Client: A glutamate on a loop of this Bacillaceae N-acetyltransferase meets both the framework and the binding loops of my nanobody.

The target sequence: MLKSDRLLLRSWSLEDADDLFDYASKEEVGPNAGWMPHKTVEESKKIIQMFLMKKEVYAIYLLGENKVIGSIGLHRHKSDYSKNSFKKELEIGFALHPSYWGQGITPEAVQLILEHAFLNLEADIIWCGHFDFNERSKRVQEKCGFSYKLTKQEKLEVFGGMDVTSLYYAITKEEYINNNGTELV

The starting nanobody: EVQLVESGGGLVQPGGSLRLSCAASGFTFDFYDMSWVRQAPGKGLEWIGVILFNDLTYYNPSLKSLVTISRDNSKNTLYLQMNSLRAEDTATYYCARIKGPSYFGSIHRDYIWGQGTTVTVSS

This is the structural model for those sequences.
Amino acid sequence: MLKSDRLLLRSWSLEDADDLFDYASKEEVGPNAGWMPHKTVEESKKIIQMFLMKKEVYAIYLLGENKVIGSIGLHRHKSDYSKNSFKKELEIGFALHPSYWGQGITPEAVQLILEHAFLNLEADIIWCGHFDFNERSKRVQEKCGFSYKLTKQEKLEVFGGMDVTSLYYAITKEEYINNNGTELV
Amino acid sequence: EVQLVESGGGLVQPGGSLRLSCAASGFTFDFYDMSWVRQAPGKGLEWIGVILFNDLTYYNPSLKSLVTISRDNSKNTLYLQMNSLRAEDTATYYCARIKGPSYFGSIHRDYIWGQGTTVTVSS
Repeated sequence: MLKSDRLLLRSWSLEDADDLFDYASKEEVGPNAGWMPHKTVEESKKIIQMFLMKKEVYAIYLLGENKVIGSIGLHRHKSDYSKNSFKKELEIGFALHPSYWGQGITPEAVQLILEHAFLNLEADIIWCGHFDFNERSKRVQEKCGFSYKLTKQEKLEVFGGMDVTSLYYAITKEEYINNNGTELV
Repeated sequence: EVQLVESGGGLVQPGGSLRLSCAASGFTFDFYDMSWVRQAPGKGLEWIGVILFNDLTYYNPSLKSLVTISRDNSKNTLYLQMNSLRAEDTATYYCARIKGPSYFGSIHRDYIWGQGTTVTVSS
């Protein structure tokens, strides 16, 4: 469980299904990350069951409103880019209800995850990707200290094999420490 | 151990039909999106289509009228039905586990592939 002044990153509960559906049904959310909007609350319940089984995805809980408004995941990762074999590579992904965009919430949640991953889980590098058209995700990654590493041309299966350009960004433990070593309390 | 094993390939005449199977083991099959991909001799990979964990399907537009993807979660089996086959459909066909819903929010690319089954369309 990870916490800031306004956010709690916690485990999901089946009771969160309506809150998940509220943002996961929006056309502005899933398609920008390559998944289709949920059509029913029952689909959202099935997703929560998977979150509970895998234990890799946190609910972004907004304390002031007692509401889950998004998700942030932290997953094992392996990449061909790192021939030097970083000992522990992780990957993040996130989604936020559109009504809460533009309030610094996603970068705040990402910073909580980066601190946990680097300091508690001893990760060496954290990956995050975005499609070239997803400017919001790009800005979040850049604000949080991620830098461009490589581009891949891919097909997005859920949209009939649409060609997409995927940009893969990462931040190393060394970069994280350097960035946060220059910040004063 | 995660395993995907394709079967049902072989020689078929032009205009014929064929159903391929993919037997999955070592993971919770119905939590994952599954895909079919093919590779003609000397060519790159060509995406055929995907079936999501909720049974929605999406297809390569150039193949949409020729193929049908289905799954049987009780048998941990993915299927590809192909109709009106032509010589250009000669390829090795692979099934893949592409993405679980637990990766919502990232453009995750950690695929698991089968070994493939060969289909030859010839008179």

Consultant: That is the target's Glu157, met by the binder's Trp47, Val50, Ile98 and Tyr111. Numbering is sequential along each chain, with no antibody scheme. All structures and binding effects here are computed rather than measured.

Client: What happens with F31V+H108Q, in the binder's CDR1 and CDR3?

Consultant: The pair is expected to hurt. Phe31 lies against the target's Met50 and Met53, and His108 against target Glu91. Valine may cover the methionines less well, but the variant has no reliable pose to show it.

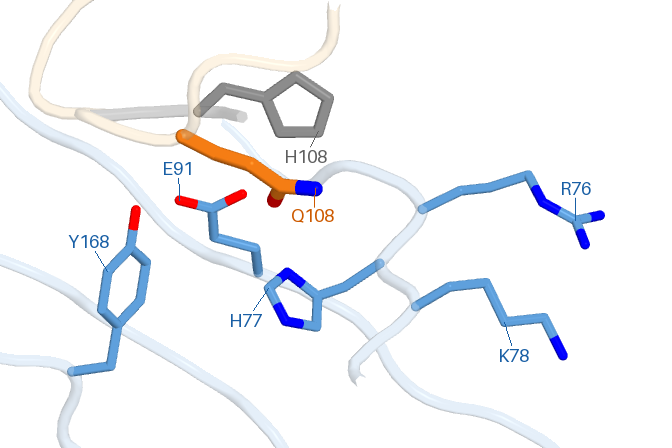
H108Q, with the old side chain gray, the new one orange, and target residues including His77 and Glu91 blue. Each close-up shows one of several predicted models, with close polar atoms joined by dashes; a bond that most other predictions lack is treated as absent in the text.

Client: And L52P+F53S+L56I, in CDR2?

Consultant: These are expected to hurt badly, and the pose becomes uncertain. Leu52 originally touches target Val158, Phe53 covers target Lys46 and Ile47, and Leu56 grazes target Lys39. Serine removes an aromatic surface, while proline could distort the loop.

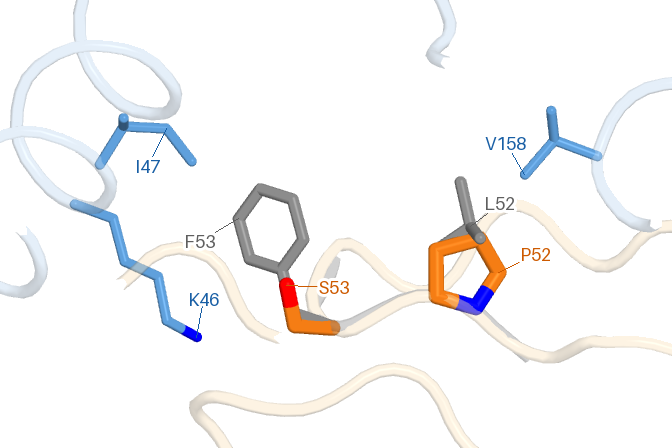
F53S and L52P laid onto the earlier pose, with target Lys46, Ile47 and Val158.

Client: What about V50R+L52R+G105S, across CDR2 and CDR3?

Consultant: Binding is expected to be hurt severely, with no dependable pose. Val50 and Leu52 rest on the target's Glu157 and Val158, where arginines may be too bulky despite the acid. Gly105 forms a backbone hydrogen bond with target Phe94, possibly leaving little room for serine.

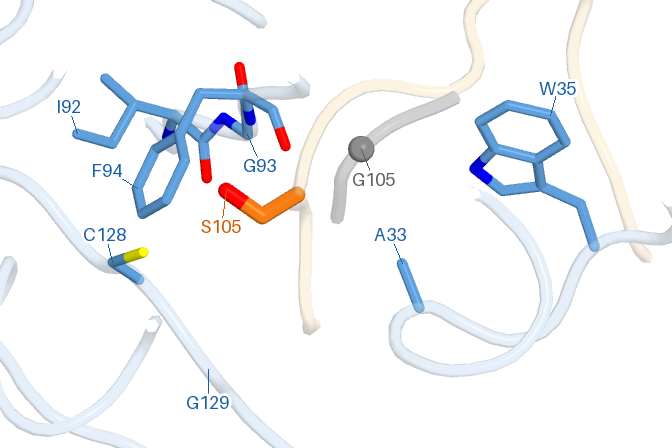
G105S laid onto the earlier pose, with target Ala33, Trp35, Gly93 and Phe94.

Client: How does D30G+I98P fare?

Consultant: It is expected to hurt. Asp30 in CDR1 has no steady partner here, while Ile98 in CDR3 touches target Glu157. Glycine and proline could alter the loops' shapes, though the variant cannot be placed reliably.

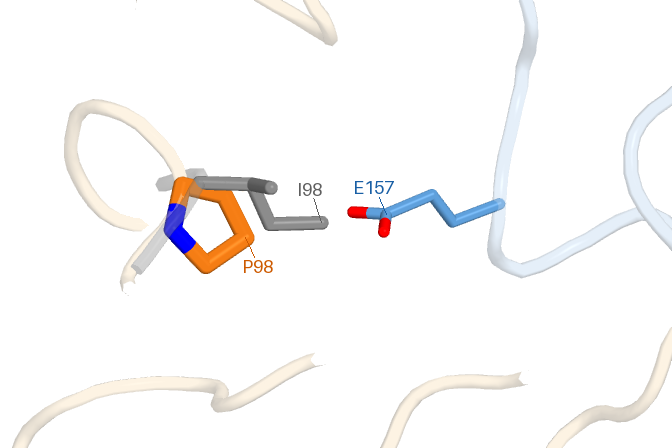
I98P beside target Glu157.

Client: And D30N+S106D?

Consultant: This pair is expected to hurt greatly. Ser106 in CDR3 hydrogen-bonds to target Glu91, so aspartate might bring like charges together. With an uncertain pose and Asp30 also changed, that remains an inference.

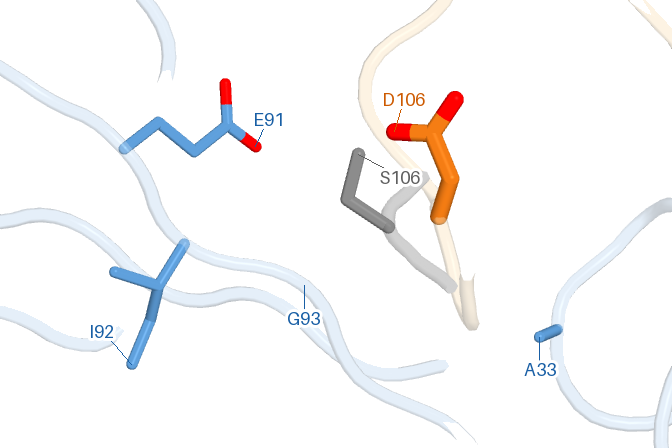
S106D with target Ala33, Glu91, Ile92 and Gly93.

Client: What does F31K+V50W do?

Consultant: It is expected to hurt, and no clear pose emerges. Lysine puts a charge where Phe31 meets the target's methionines, and tryptophan may crowd Val50's place beside target Glu157.

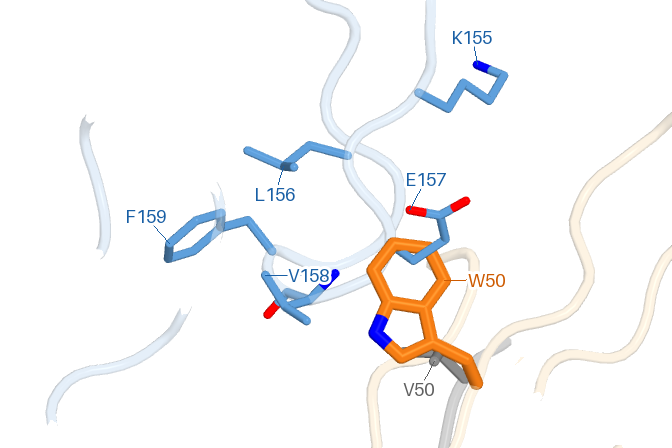
V50W laid onto the earlier pose, with target Leu156, Glu157 and Val158.

Client: And F31E+S106L?

Consultant: These too are expected to hurt. Glutamate seems a poor match for the target's methionines, and leucine lacks the hydroxyl that Ser106 offers target Glu91. The new contacts are unresolved, and the starting nanobody remains the best design so far.

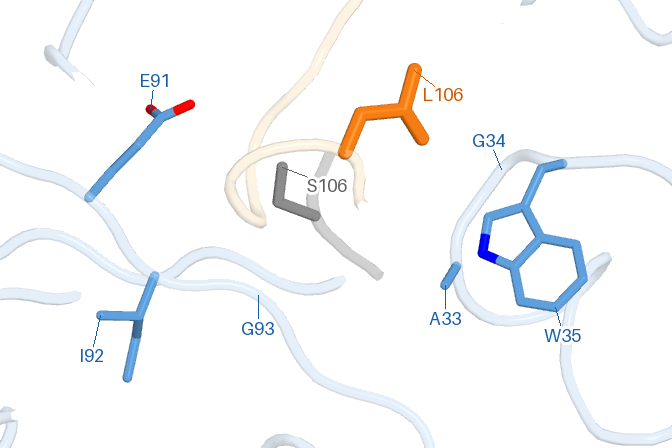
S106L with target Ala33, Trp35 and Glu91.

Client: What about Y58Q+Y111K, in CDR2 and CDR3?

Consultant: Together they are expected to help. Tyr111's hydrogen bond to target Glu157 becomes a salt bridge from Lys111. Gln58 only brushes the target's Met36 and Val158, which Tyr58 rests on. The charge pair is a plausible cause, though neither mutation is isolated. Both carry forward into the best design so far.

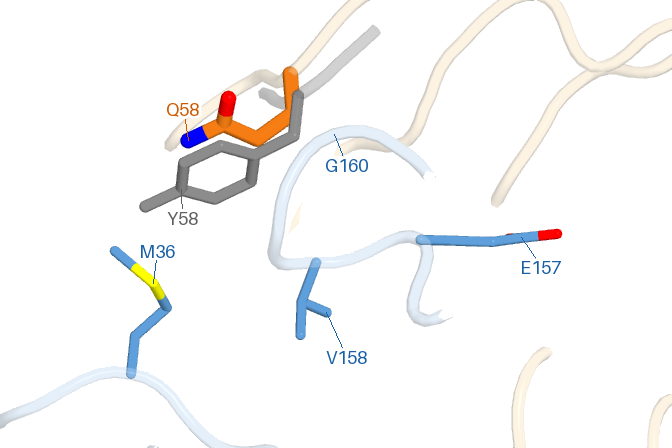
Y58Q with target Met36, Glu157, Val158 and Gly160.

Client: On that design, how does F31L+P101L+F104Y fare?

Consultant: It is expected to hurt. Leu31 keeps target Met50 but trades Met53 for Lys46. In CDR3, Leu101 keeps target Ile47 and loses Met50. Tyr104 extends from target Phe51 to Val57 and His75, adding a backbone hydrogen bond with Phe94. The lost methionine contacts may outweigh those gains.

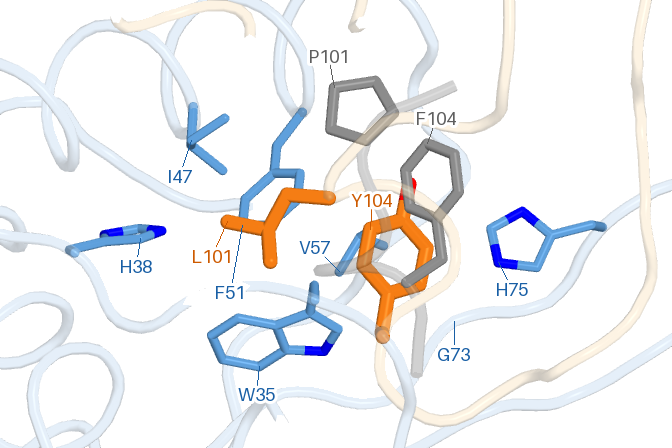
F104Y and P101L with target Ile47, Phe51, Val57 and His75.

Client: And D30G+H108S?

Consultant: Predicted binding is about unchanged, so neither is kept. Asp30 grazes target Lys46, whereas Gly30 makes a backbone hydrogen bond to it. His108 lies against the target's His77, Glu91 and Tyr168, while Ser108 merely skims Tyr168. The effects may cancel, or both may be small.

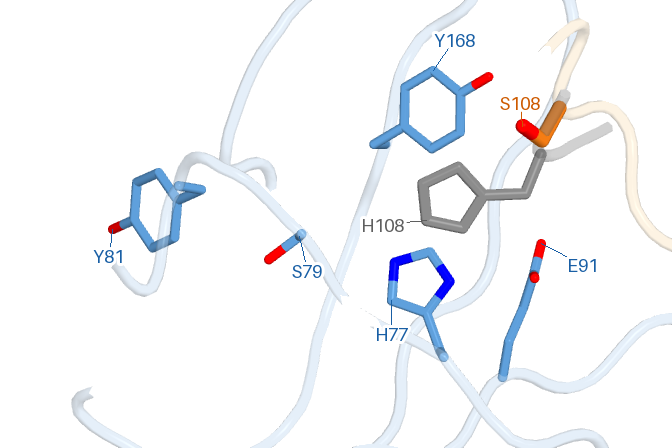
H108S with target His77, Glu91 and Tyr168.

Client: What comes of L52W+S102V+I107L?

Consultant: They are expected to hurt badly, leaving no trustworthy pose. Ile107 in CDR3 nestles among the target's Ala33, Gly129, His130, Phe131, Ser166 and Tyr168, where leucine's different branching may fit poorly. Tryptophan also adds bulk by target Val158, while Ser102 has no steady contact to lose.

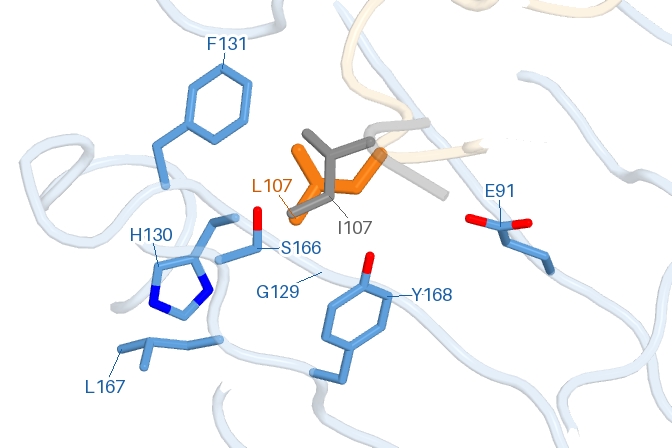
I107L with target Gly129, His130, Phe131 and Tyr168.

Client: And F31E+S102D?

Consultant: The added acids are expected to hurt severely. Losing Phe31's ring against target Met50 and Met53 is a plausible cost. The pose is unresolved, and the earlier contacts don't reveal Asp102's share.

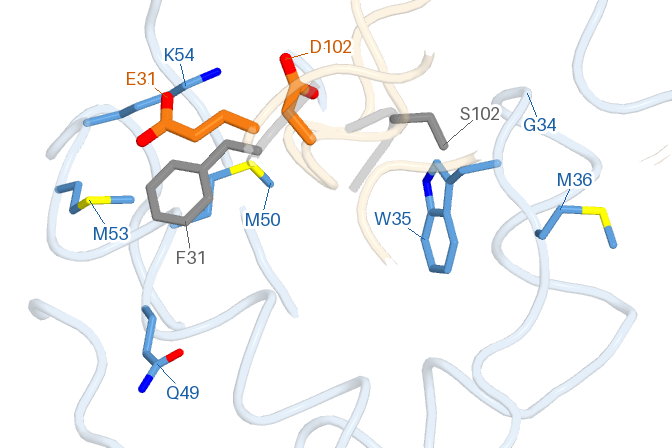
S102D and F31E with target Trp35, Met50, Met53 and Lys54.

Client: What about D33V+S35K+Y103W, in CDR1 and CDR3?

Consultant: This variant is expected to hurt greatly. Val33 grazes target Val158 as Asp33 does, Lys35 replaces a hydrogen bond to target Glu157 with a salt bridge, and Trp103 newly reaches target Phe51 and Val57. However, Ile107 loses target Ala33 and His130, and Trp47 loses target Gly161. The larger side chains may displace their neighbors, so a new salt bridge guarantees nothing.

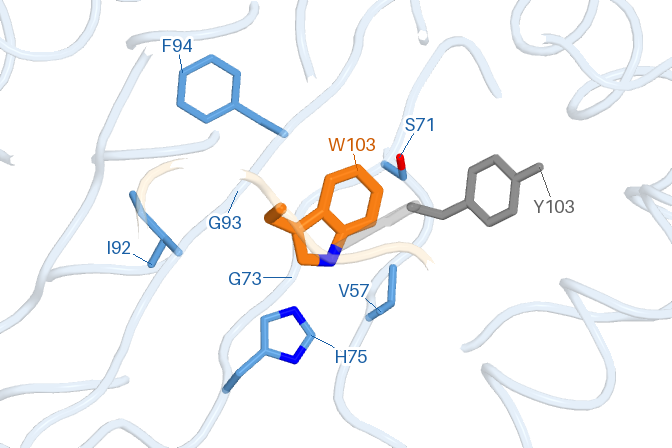
Y103W, with the old binder laid onto the new pose, beside target Val57, His75 and Phe94.

Client: How does F31E+K111Y fare?

Consultant: It is expected to hurt badly, with no reliable placement. Restoring tyrosine removes the charge paired with target Glu157, while glutamate removes the ring facing the target's methionines. Both losses could contribute.

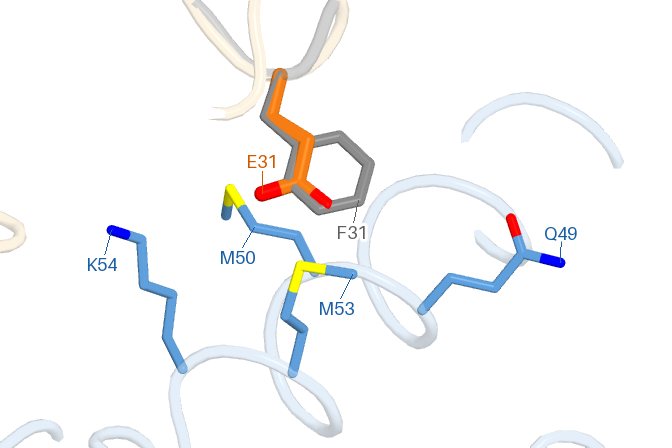
F31E laid onto the earlier pose, with target Gln49, Met50, Met53 and Lys54.

Client: And S35Y+S102N+H108S?

Consultant: These are expected to help, and all carry forward. Tyr35 leans on target Glu157 in place of serine's hydrogen bond, and Asn102 gains target Met50. Ser108 only skims target Glu91 and Tyr168. Elsewhere, Asp30 and Val50 settle against target Lys46 and Val158, while Ile98 and Pro101 lose contacts. Since H108S also appears in a neutral variant, the other mutations may supply the benefit.

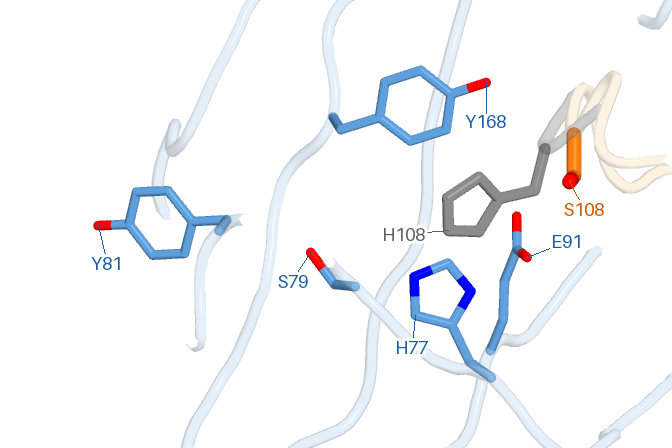
H108S beside target His77, Tyr81, Glu91 and Tyr168.

Client: From there, what does D30R+F31W+Q58S do?

Consultant: Binding is expected to be hurt severely, and the pose is uncertain. Asp30 now forms a salt bridge with target Lys46, which arginine could repel. Tryptophan may not fit Phe31's place along the target helix from Lys46 to Met53, and serine may fall short of Gln58's partner, target Val158.

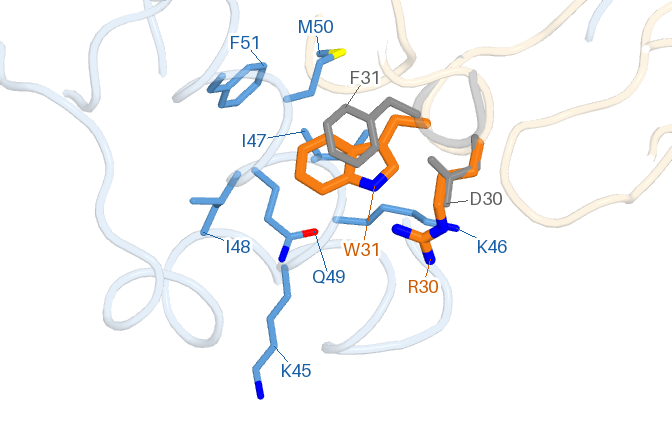
F31W and D30R laid onto the earlier pose, with target Lys46, Gln49 and Met50.

Client: What about I98Q+K99T+G100E, in CDR3?

Consultant: The set is expected to help and gives the best design so far. Positions 98 and 99 have no steady target contact before or after. Glu100, unlike glycine, forms a salt bridge with target Lys54 and touches His75. Ser106 and the Ile107 backbone gain hydrogen bonds to target His75 and Glu91 respectively, although Leu52, Leu56 and Tyr103 shed contacts. Both the charge pair and a resettled loop may contribute.

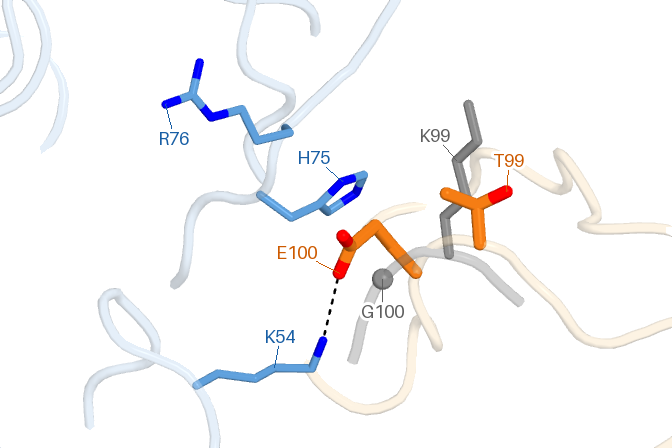
G100E and K99T with target Lys54, His75 and Arg76.

Client: And L52W+G105I?

Consultant: They are expected to hurt greatly. Trp52 spreads from target Val158 to Met36 and Glu157. Gly105 sits lightly by target Ala33, Trp35, Gly93 and Phe94, but Ile105 instead meets target His75. Phe104 loses target Ser71 and Gly73, and Val50 loses target Val158, suggesting that the extra bulk shifts the loops.

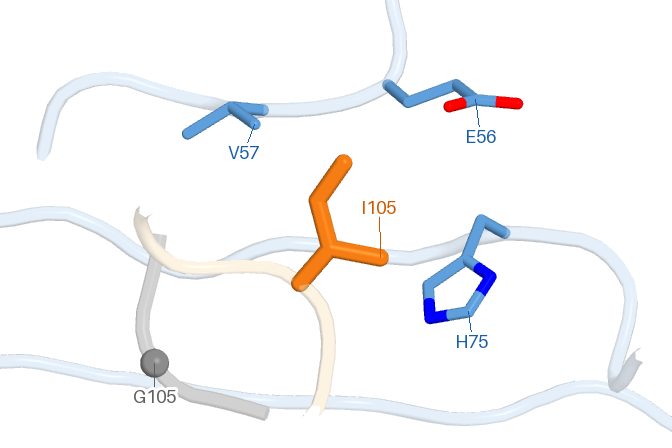
G105I, with the old binder laid onto the new pose, beside target Glu56, Val57 and His75.

Client: Which design is best overall?

Consultant: The one combining S35Y+Y58Q+I98Q+K99T+G100E+S102N+H108S+Y111K. Its predicted binding is far better than the start's, and its interface is modelled with confidence.

Its sequence: EVQLVESGGGLVQPGGSLRLSCAASGFTFDFYDMYWVRQAPGKGLEWIGVILFNDLTQYNPSLKSLVTISRDNSKNTLYLQMNSLRAEDTATYYCARQTEPNYFGSISRDKIWGQGTTVTVSS

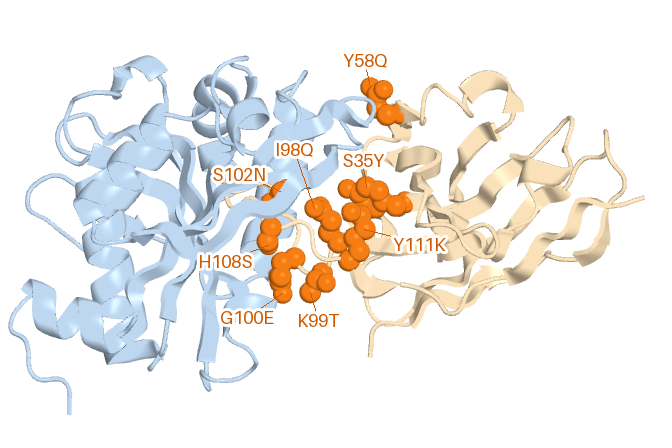
The final complex, with the target pale blue, the binder pale orange, and side chains that differ from the start as orange spheres.

Client: So what does this target want from a binder?

Consultant: The predictions favor complementary charges around closely fitted hydrophobic contacts, though mutations come in groups, so individual roles are inferred. The target's Glu157 pairs with the binder's Lys111 and Arg109, with Tyr35, Trp47 and Val50 alongside. The target's Lys46 and Lys54 take acids at binder positions 30 and 100.

The target's methionine-bearing helix suits phenylalanines at binder positions 31 and 53, and its Val158 suits leucine at 52. In CDR3, the favored pattern is aromatic rings at 103 and 104, glycine at 105, small hydrogen-bonding serines at 106 and 108 near target Glu91, and isoleucine at 107 against target Phe131 and Tyr168.

The predictions argue against replacing the binder's Phe31, adding bulk at 50, 52 or 105, and placing like charges beside the target's Glu91 or Lys46.